The surface this binder covers combines a helix near the target's N-terminus, rich in leucines and lysines, with neighbouring loops that carry aromatic and charged side chains. The target is a protein tyrosine phosphatase family protein from Gammaproteobacteria, or possibly one domain of it.

Target sequence: MATLRTQRTKLFYLLSKLGRWSPFHRRARDLQNIFNYLPIHPDFASSGQPTESQFHLIKAQGFTTVINLAPHHAENALADEAGLLAKLGLNYHHIPVDFKHPTETDFAQFTQAMQTKPGKVWLHCAANMRASAFVFRYRREQLGEPLEICLQDLHRIWEPYGVWAEFIRPALALKN

Starting design, a 64-residue minibinder: NDDDDEFFTKEEKASFYAAGGEFYRAKRAGDVALQERVVAEFEKEWGEANPELYSVFLLLVKLL

Predicted structure:
């Protein structure tokens, strides 16, 4: 049985599919109301799938790069995210990560995008589960941030299990 | 791919949305007996077959 935090994230993922019919959709006027929003640094945030109107807000807040880890077929995906972001003038990287099989190649593509001076970065997937795990590894392995802080932020979203526990294990084991 | 999405099958999600909608309408109508029946029927359908789906449904019920 998954933890209460993980169960809650799964619930809100199912609710996010409802779009404007969701009891939570009308609060999309602030970044903190984007599904499973996780502030990391002033220039780096992660979330679940933003709506089209929320991408306008992301642009207005000075973000210049969007990295999407969701597969093309995610149920809450936008019809044409790439087209929308091109119209907004945002740099877009789509790195579809299979939830059942995250790979080191997926992570290397992400770290390469982060290392090319991307400006202010918005990272997302369907529910922030993939994204928050990638953020955790990046902060630990690339930025050298303390375990306690990185883990606290990850656990706001979920407690990784199965292949995702394996995916983050090296970063968990790093000494401060 | 829908059958293999992150957490639940198409059938599980359809059942979840149907039961959630019925519960919500029962709650707005003040029909406590129907609310309880919806939860009991969902437990009967999924409590053993998919305890995680049932646990997530209970969170929805608490939220509504």

At the outset, the binder's N-terminal loop lies against target Tyr13 and Phe99, its first helix meets target Leu14 and Lys17, and its third helix covers target Gln7 and Leu11. Every structure here is modelled, and every effect comes from comparing computed interfaces rather than from measurement.

E6D with Y17F in the binder is predicted to weaken binding to the target. Binder Glu6 forms a salt bridge with target Arg130, and Tyr17 hydrogen-bonds to the backbone of target Leu14. Aspartate has less reach and phenylalanine lacks the hydroxyl, so either could matter, but the mutant's pose is too uncertain to tell.

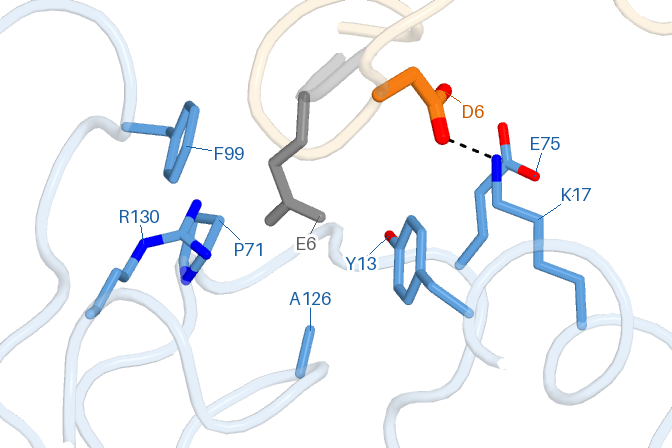
E6D near target Phe99 and Arg130, with the old side chain in gray, the new one in orange and target residues in blue. Dashes in these pictures mark polar contacts in a single prediction; some don't hold up in repeat predictions, and the text doesn't count them.

For N1S, K13I and F16W together, predicted binding is weakened relative to the best design so far, still the starting one. Binder Asn1 touches target His73, while Lys13 and Phe16 rest on target Leu14. Isoleucine cannot keep Lys13's salt bridge to target Glu75, and tryptophan needs more room, though without a reliable pose these remain guesses.

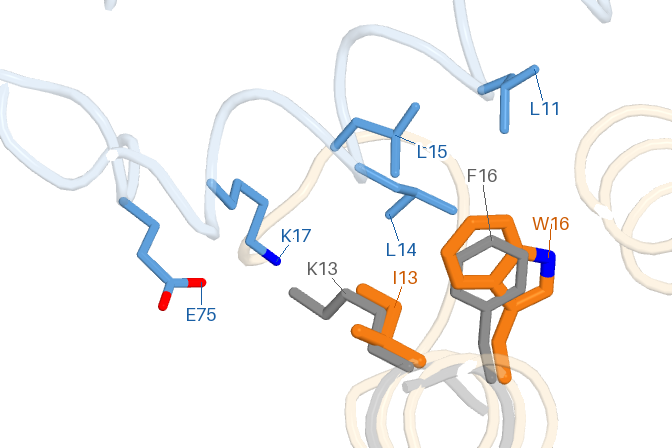
K13I and F16W beside target Leu11, Leu14, Lys17 and Glu75.

Predicted affinity following L60M increases, and the mutation is carried forward. In the binder's third helix, methionine packs against target Leu11 just as leucine does. The gains are elsewhere: binder Leu59 reaches target Leu11, and binder Tyr24 and Leu64 reach target Pro23. The flexible, unbranched side chain may let these surfaces settle together.

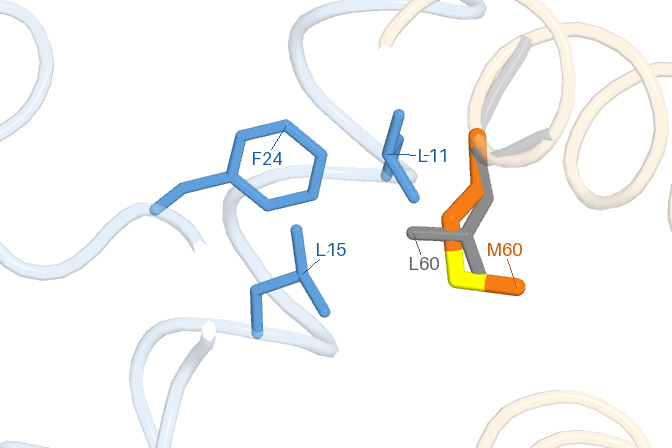
L60M with target Leu11, Leu15 and Phe24.

D5L with R28K is predicted to strengthen binding greatly, and both join the best design so far. Binder Asp5 hydrogen-bonds to target Tyr13, whereas leucine packs against target Tyr13, Phe99 and Ala126. Binder Asp3 takes over the hydrogen bond, while Glu6 loses its salt bridge to target Arg130. Position 28 has no lasting target contact with either side chain, so covering this hydrophobic patch is the likelier explanation, though the two mutations are not tested apart.

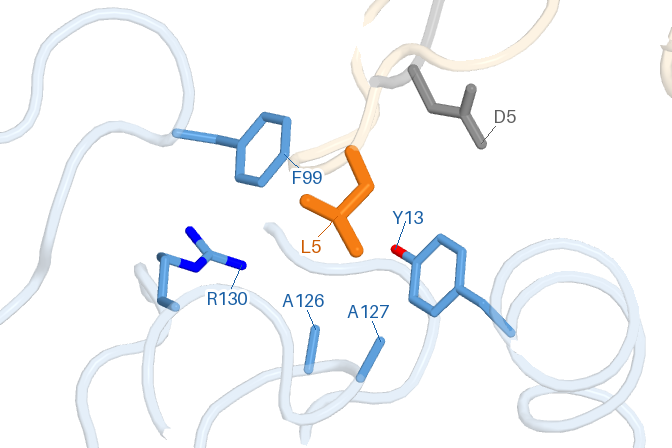
D5L among target Tyr13, Phe99 and Ala126, with the old binder laid onto the new pose.

With L5A, Y17W and Y24F, modelled binding is much weaker than in the best design so far. Alanine probably cannot fill the place of binder Leu5, tryptophan alters the ring lying on target Leu14 and Lys17, and phenylalanine removes a hydroxyl near target Pro23. No dependable pose emerges to separate these possibilities.

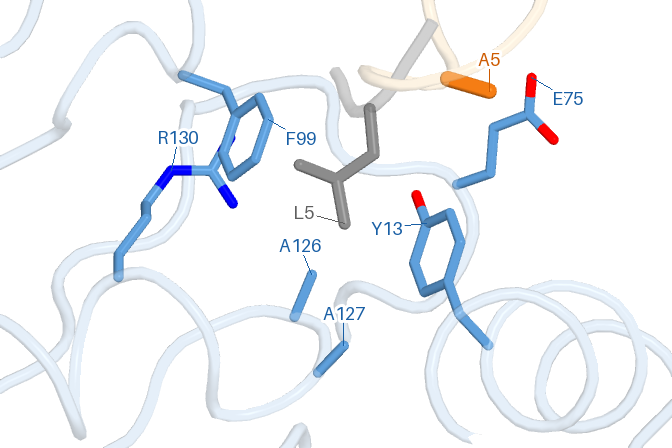
L5A near target Tyr13, Phe99 and Ala126.

Computed affinity after D4G and E52D falls sharply. Binder Asp4 lies against target Pro71, His73 and Ala74 and pairs with target Arg130, while glycine only grazes target Phe99 and Arg130. Binder Asp52 keeps the salt bridge to target Lys10 but not the glutamate's packing. The larger visible loss is at position 4, although both may contribute.

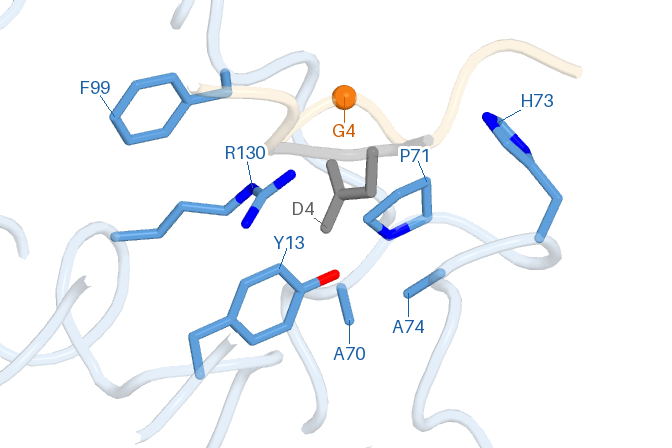
D4G beside target Pro71, His73, Ala74 and Arg130.

L59P is expected to weaken binding severely. Binder Leu59 spans target Leu4, Gln7, Arg8 and Leu11, and proline retains only Leu11. Proline also lacks the backbone NH that a helix needs. A distorted third helix might explain why the binder's distant N-terminal loop loses contacts too.

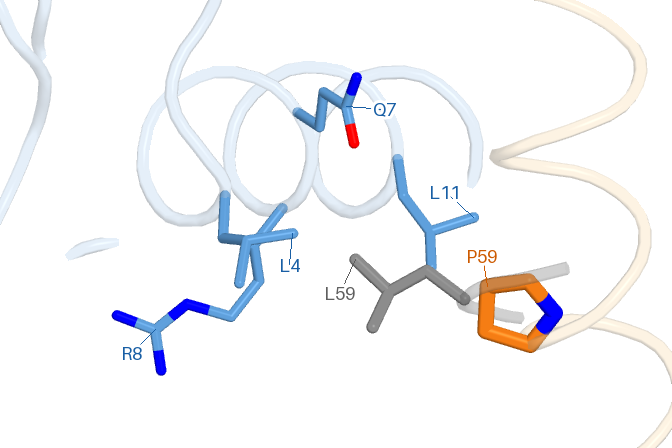
L59P facing target Leu4, Gln7, Arg8 and Leu11.

For L5D, Y24F and E52D, the prediction is far weaker binding. Back at binder position 5, aspartate hydrogen-bonds to target Tyr13 but leaves Phe99 and Ala126, and binder Asp3 loses its hold. Binder Phe24 slips off target Pro23, while Asp52 still pairs with target Lys10. This fits a preference for leucine at position 5 without isolating it.

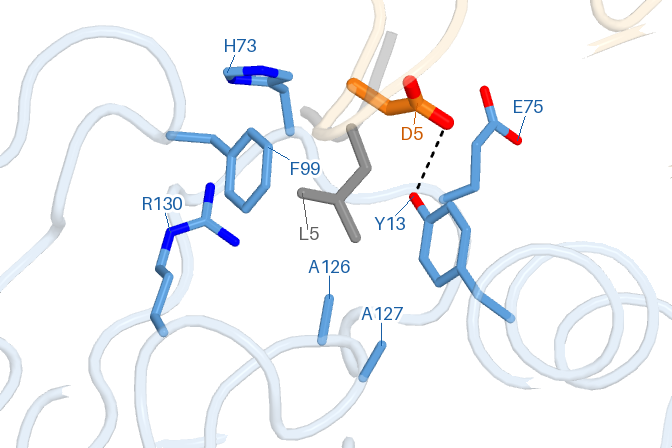
L5D with target Tyr13, Phe99 and Ala126.

Predicted affinity following Y17N drops steeply. Binder Tyr17 packs on target Leu14 and Lys17 and hydrogen-bonds to the Leu14 backbone. Asparagine instead touches target Leu18 and hydrogen-bonds to target Trp21, which binder Tyr24 and Met60 now also meet. These new contacts apparently cannot replace a long aromatic side chain lying along the target helix.

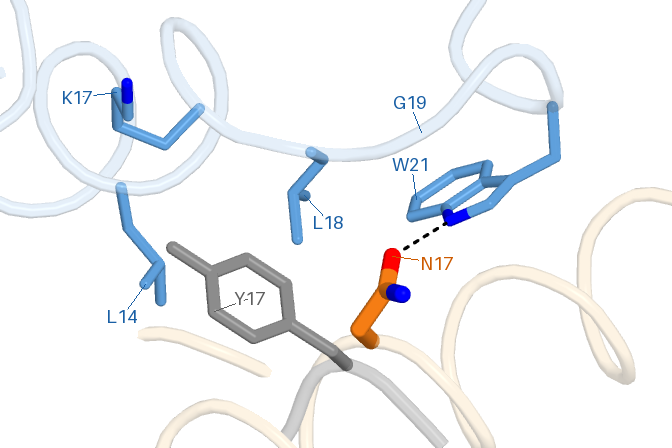
Y17N among target Leu14, Lys17, Leu18 and Trp21.

L64I in the binder is predicted to weaken binding. The C-terminal leucine rests on target Pro23 and Phe24, but isoleucine makes no stable contact, and binder Tyr24 leaves Pro23 as well. The two isomers are similarly hydrophobic, so branching next to the backbone is probably the poorer shape here.

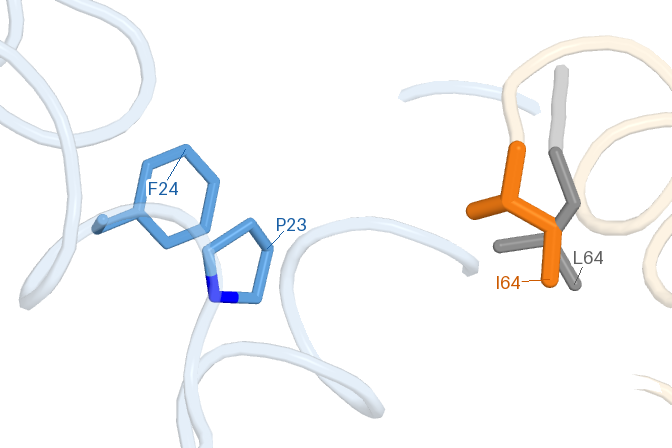
L64I next to target Pro23 and Phe24.

In the mutant carrying L5R, F8V and E52A, modelled binding is greatly weakened. Arginine brings charge to the hydrophobic site of binder Leu5, valine shrinks the side chain covering target Leu14, and alanine cannot pair with target Lys10. Each is a plausible cost, but the mutant cannot be placed on the target with confidence.

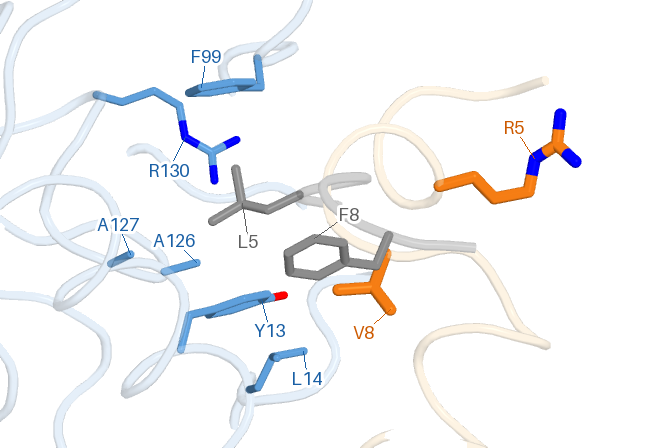
L5R and F8V near target Tyr13, Leu14 and Phe99, with the mutant laid onto the earlier design's pose.

Computed affinity with D3K and L5W decreases by a wide margin. Binder Asp3 hydrogen-bonds to target Tyr13 and the backbone of Glu75, while lysine finds no steady partner, despite Glu75's opposite charge. Tryptophan leaves the leucine's site for target Pro71 and Ala74, which binder Asp4 gives up as it pairs with target Lys100. The ring may be too large for the original patch.

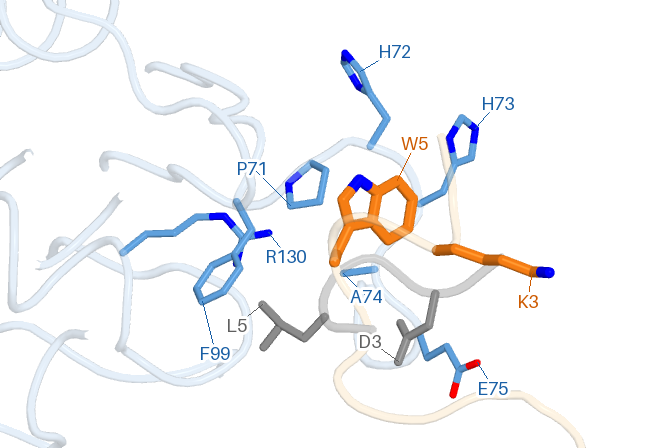
L5W and D3K near target Pro71, Ala74, Glu75 and Phe99.

F7Y is predicted to weaken binding substantially. Binder Phe7, in the N-terminal loop, nestles among target Lys10, Tyr13, Phe99 and Met129. Tyrosine keeps Lys10 and Tyr13 but loses Phe99 and Met129. Since only a hydroxyl is added, the hydrophobic end of this site seems unable to accommodate the extra length or polarity.

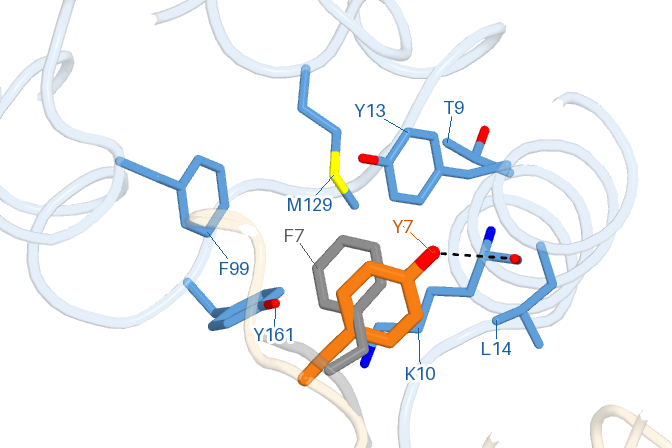
F7Y among target Lys10, Tyr13, Phe99 and Met129.

For S55K with L64F, predicted binding is weaker than in the best design so far. Binder position 55 only brushes target Met1 and Gln7 with either side chain, and Phe64 retains target Pro23 and Phe24. Binder Met60 does lose target Phe24, perhaps displaced by the new ring, but the contacts give no clear explanation.

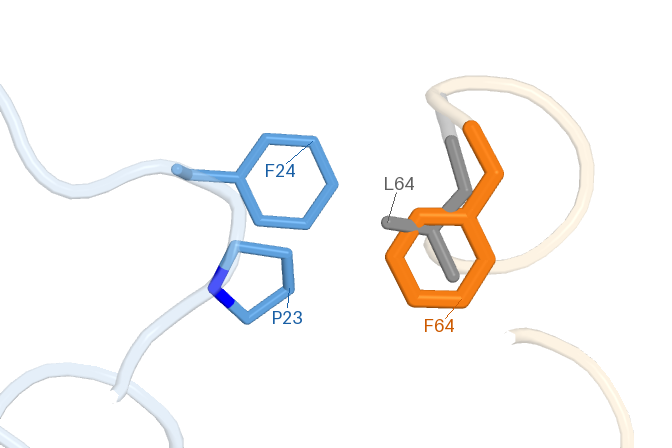
L64F against target Pro23 and Phe24.

Modelled affinity following F7G and L59V declines steeply. Glycine empties the site of binder Phe7, and the loop rearranges, with binder Asp3 leaving target Tyr13. The shorter valine holds target Arg8 and Leu11 but no longer reaches Leu4 or Gln7. Packing is lost in both places, so the cost cannot be assigned to either alone.

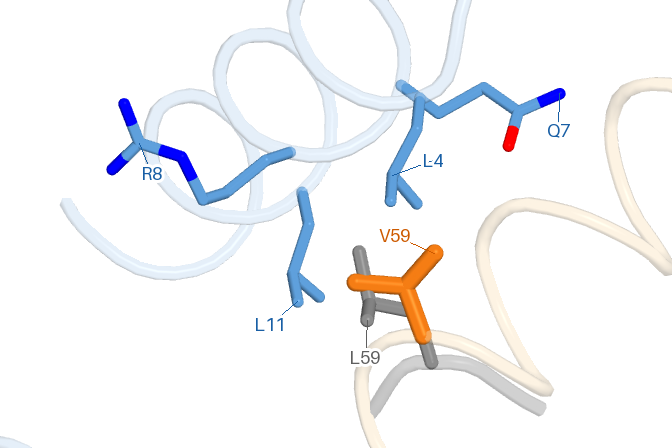
L59V opposite target Leu4, Gln7, Arg8 and Leu11.

D3F with L63Y is expected to weaken binding. Phenylalanine gives up the hydrogen bonds of binder Asp3 and merely skims target His73. In the binder's third helix, Tyr63 keeps the leucine's contacts with target Phe12 and Phe24 and adds Leu11. The loss at position 3 looks the more likely cause, leaving the tyrosine's own effect unknown.

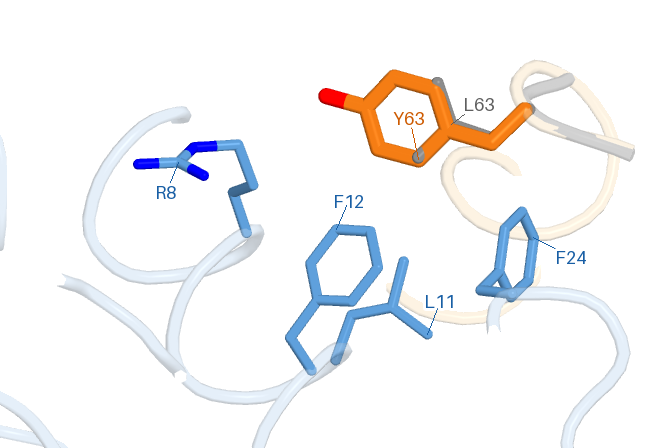
L63Y with target Leu11, Phe12 and Phe24.

With F7M, computed binding is greatly weakened. Like tyrosine, methionine at binder position 7 touches target Lys10 and Tyr13 but misses Phe99 and Met129, and binder Asp3 loses its hydrogen bonds too. Hydrophobicity alone seems insufficient, and phenylalanine's flat, rigid ring may help hold the loop in place.

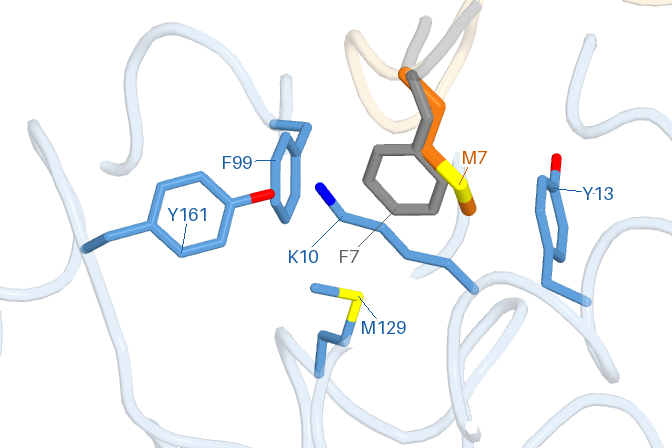
F7M among target Lys10, Tyr13, Phe99 and Met129.

Predicted affinity following E6Q, Y24L and S55N increases, and all three are carried forward. Binder Glu6, by now paired with target Lys100, becomes a glutamine that hydrogen-bonds to the same residue. Binder Leu24 keeps the contact with target Pro23, and Asn55 stays at the fringe near target Met1 and Gln7. Removing a charge might ease repulsion within the acidic loop, but the contacts change too little to explain the gain or credit one mutation.

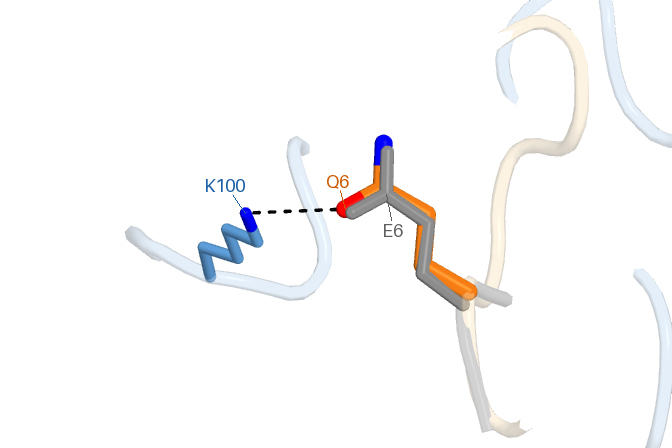
E6Q beside target Lys100.

K13R in the binder is predicted to weaken binding markedly. Arginine preserves the lysine's packing on target Leu14 and its salt bridge to target Glu75, but also comes close to positively charged target Lys17. Repulsion may contribute, though lysine makes a similar approach in several other designs, so the size of the loss is largely unexplained.

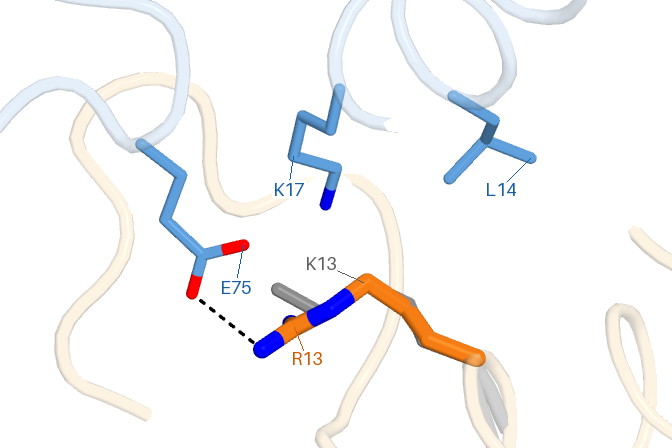
K13R with target Leu14, Lys17 and Glu75.

The best design overall carries D5L, E6Q, Y24L, R28K, S55N and L60M. It has a confidently modelled interface and is predicted to bind far better than the starting design.

Final sequence: NDDDLQFFTKEEKASFYAAGGEFLRAKKAGDVALQERVVAEFEKEWGEANPELYNVFLLMVKLL

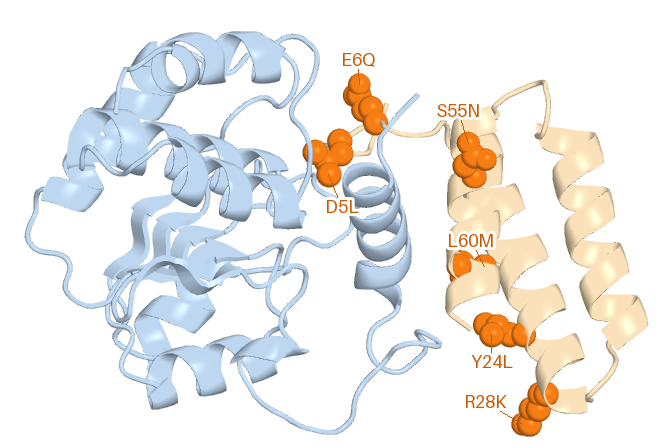
The whole final complex, with the target pale blue, the binder pale orange and the side chains that differ from the start as orange spheres.

The predictions favor a binder that fits closely over the hydrophobic patch around target Tyr13 and Phe99. Binder position 7 does best with phenylalanine, since even tyrosine and methionine fall well short. Position 5 appears to suit leucine, as mutants with tiny, charged or bulky replacements all fare much worse, though each carries other mutations. Beside these, the favored design keeps Asp3 for hydrogen bonds to target Tyr13 and the Glu75 backbone, Asp4 to pair with target Arg130, and a polar Gln6 facing target Lys100.

Along the target helix, the predictions favor binder Tyr17 on target Leu14 and Lys17, and lysine rather than arginine at binder position 13, opposite target Glu75. Binder Phe8 and Phe16 also cover target Leu14, and Glu52 pairs with target Lys10, but none of these three is tested alone. Binder Leu59, Met60 and Leu64 provide nonpolar packing across target Leu11, Pro23 and Phe24. The changes to avoid are proline at binder position 59, a short polar side chain at 17 and isoleucine at 64. Near-identical chemistry is no safeguard here, because the modelled interface often depends on a side chain's exact shape.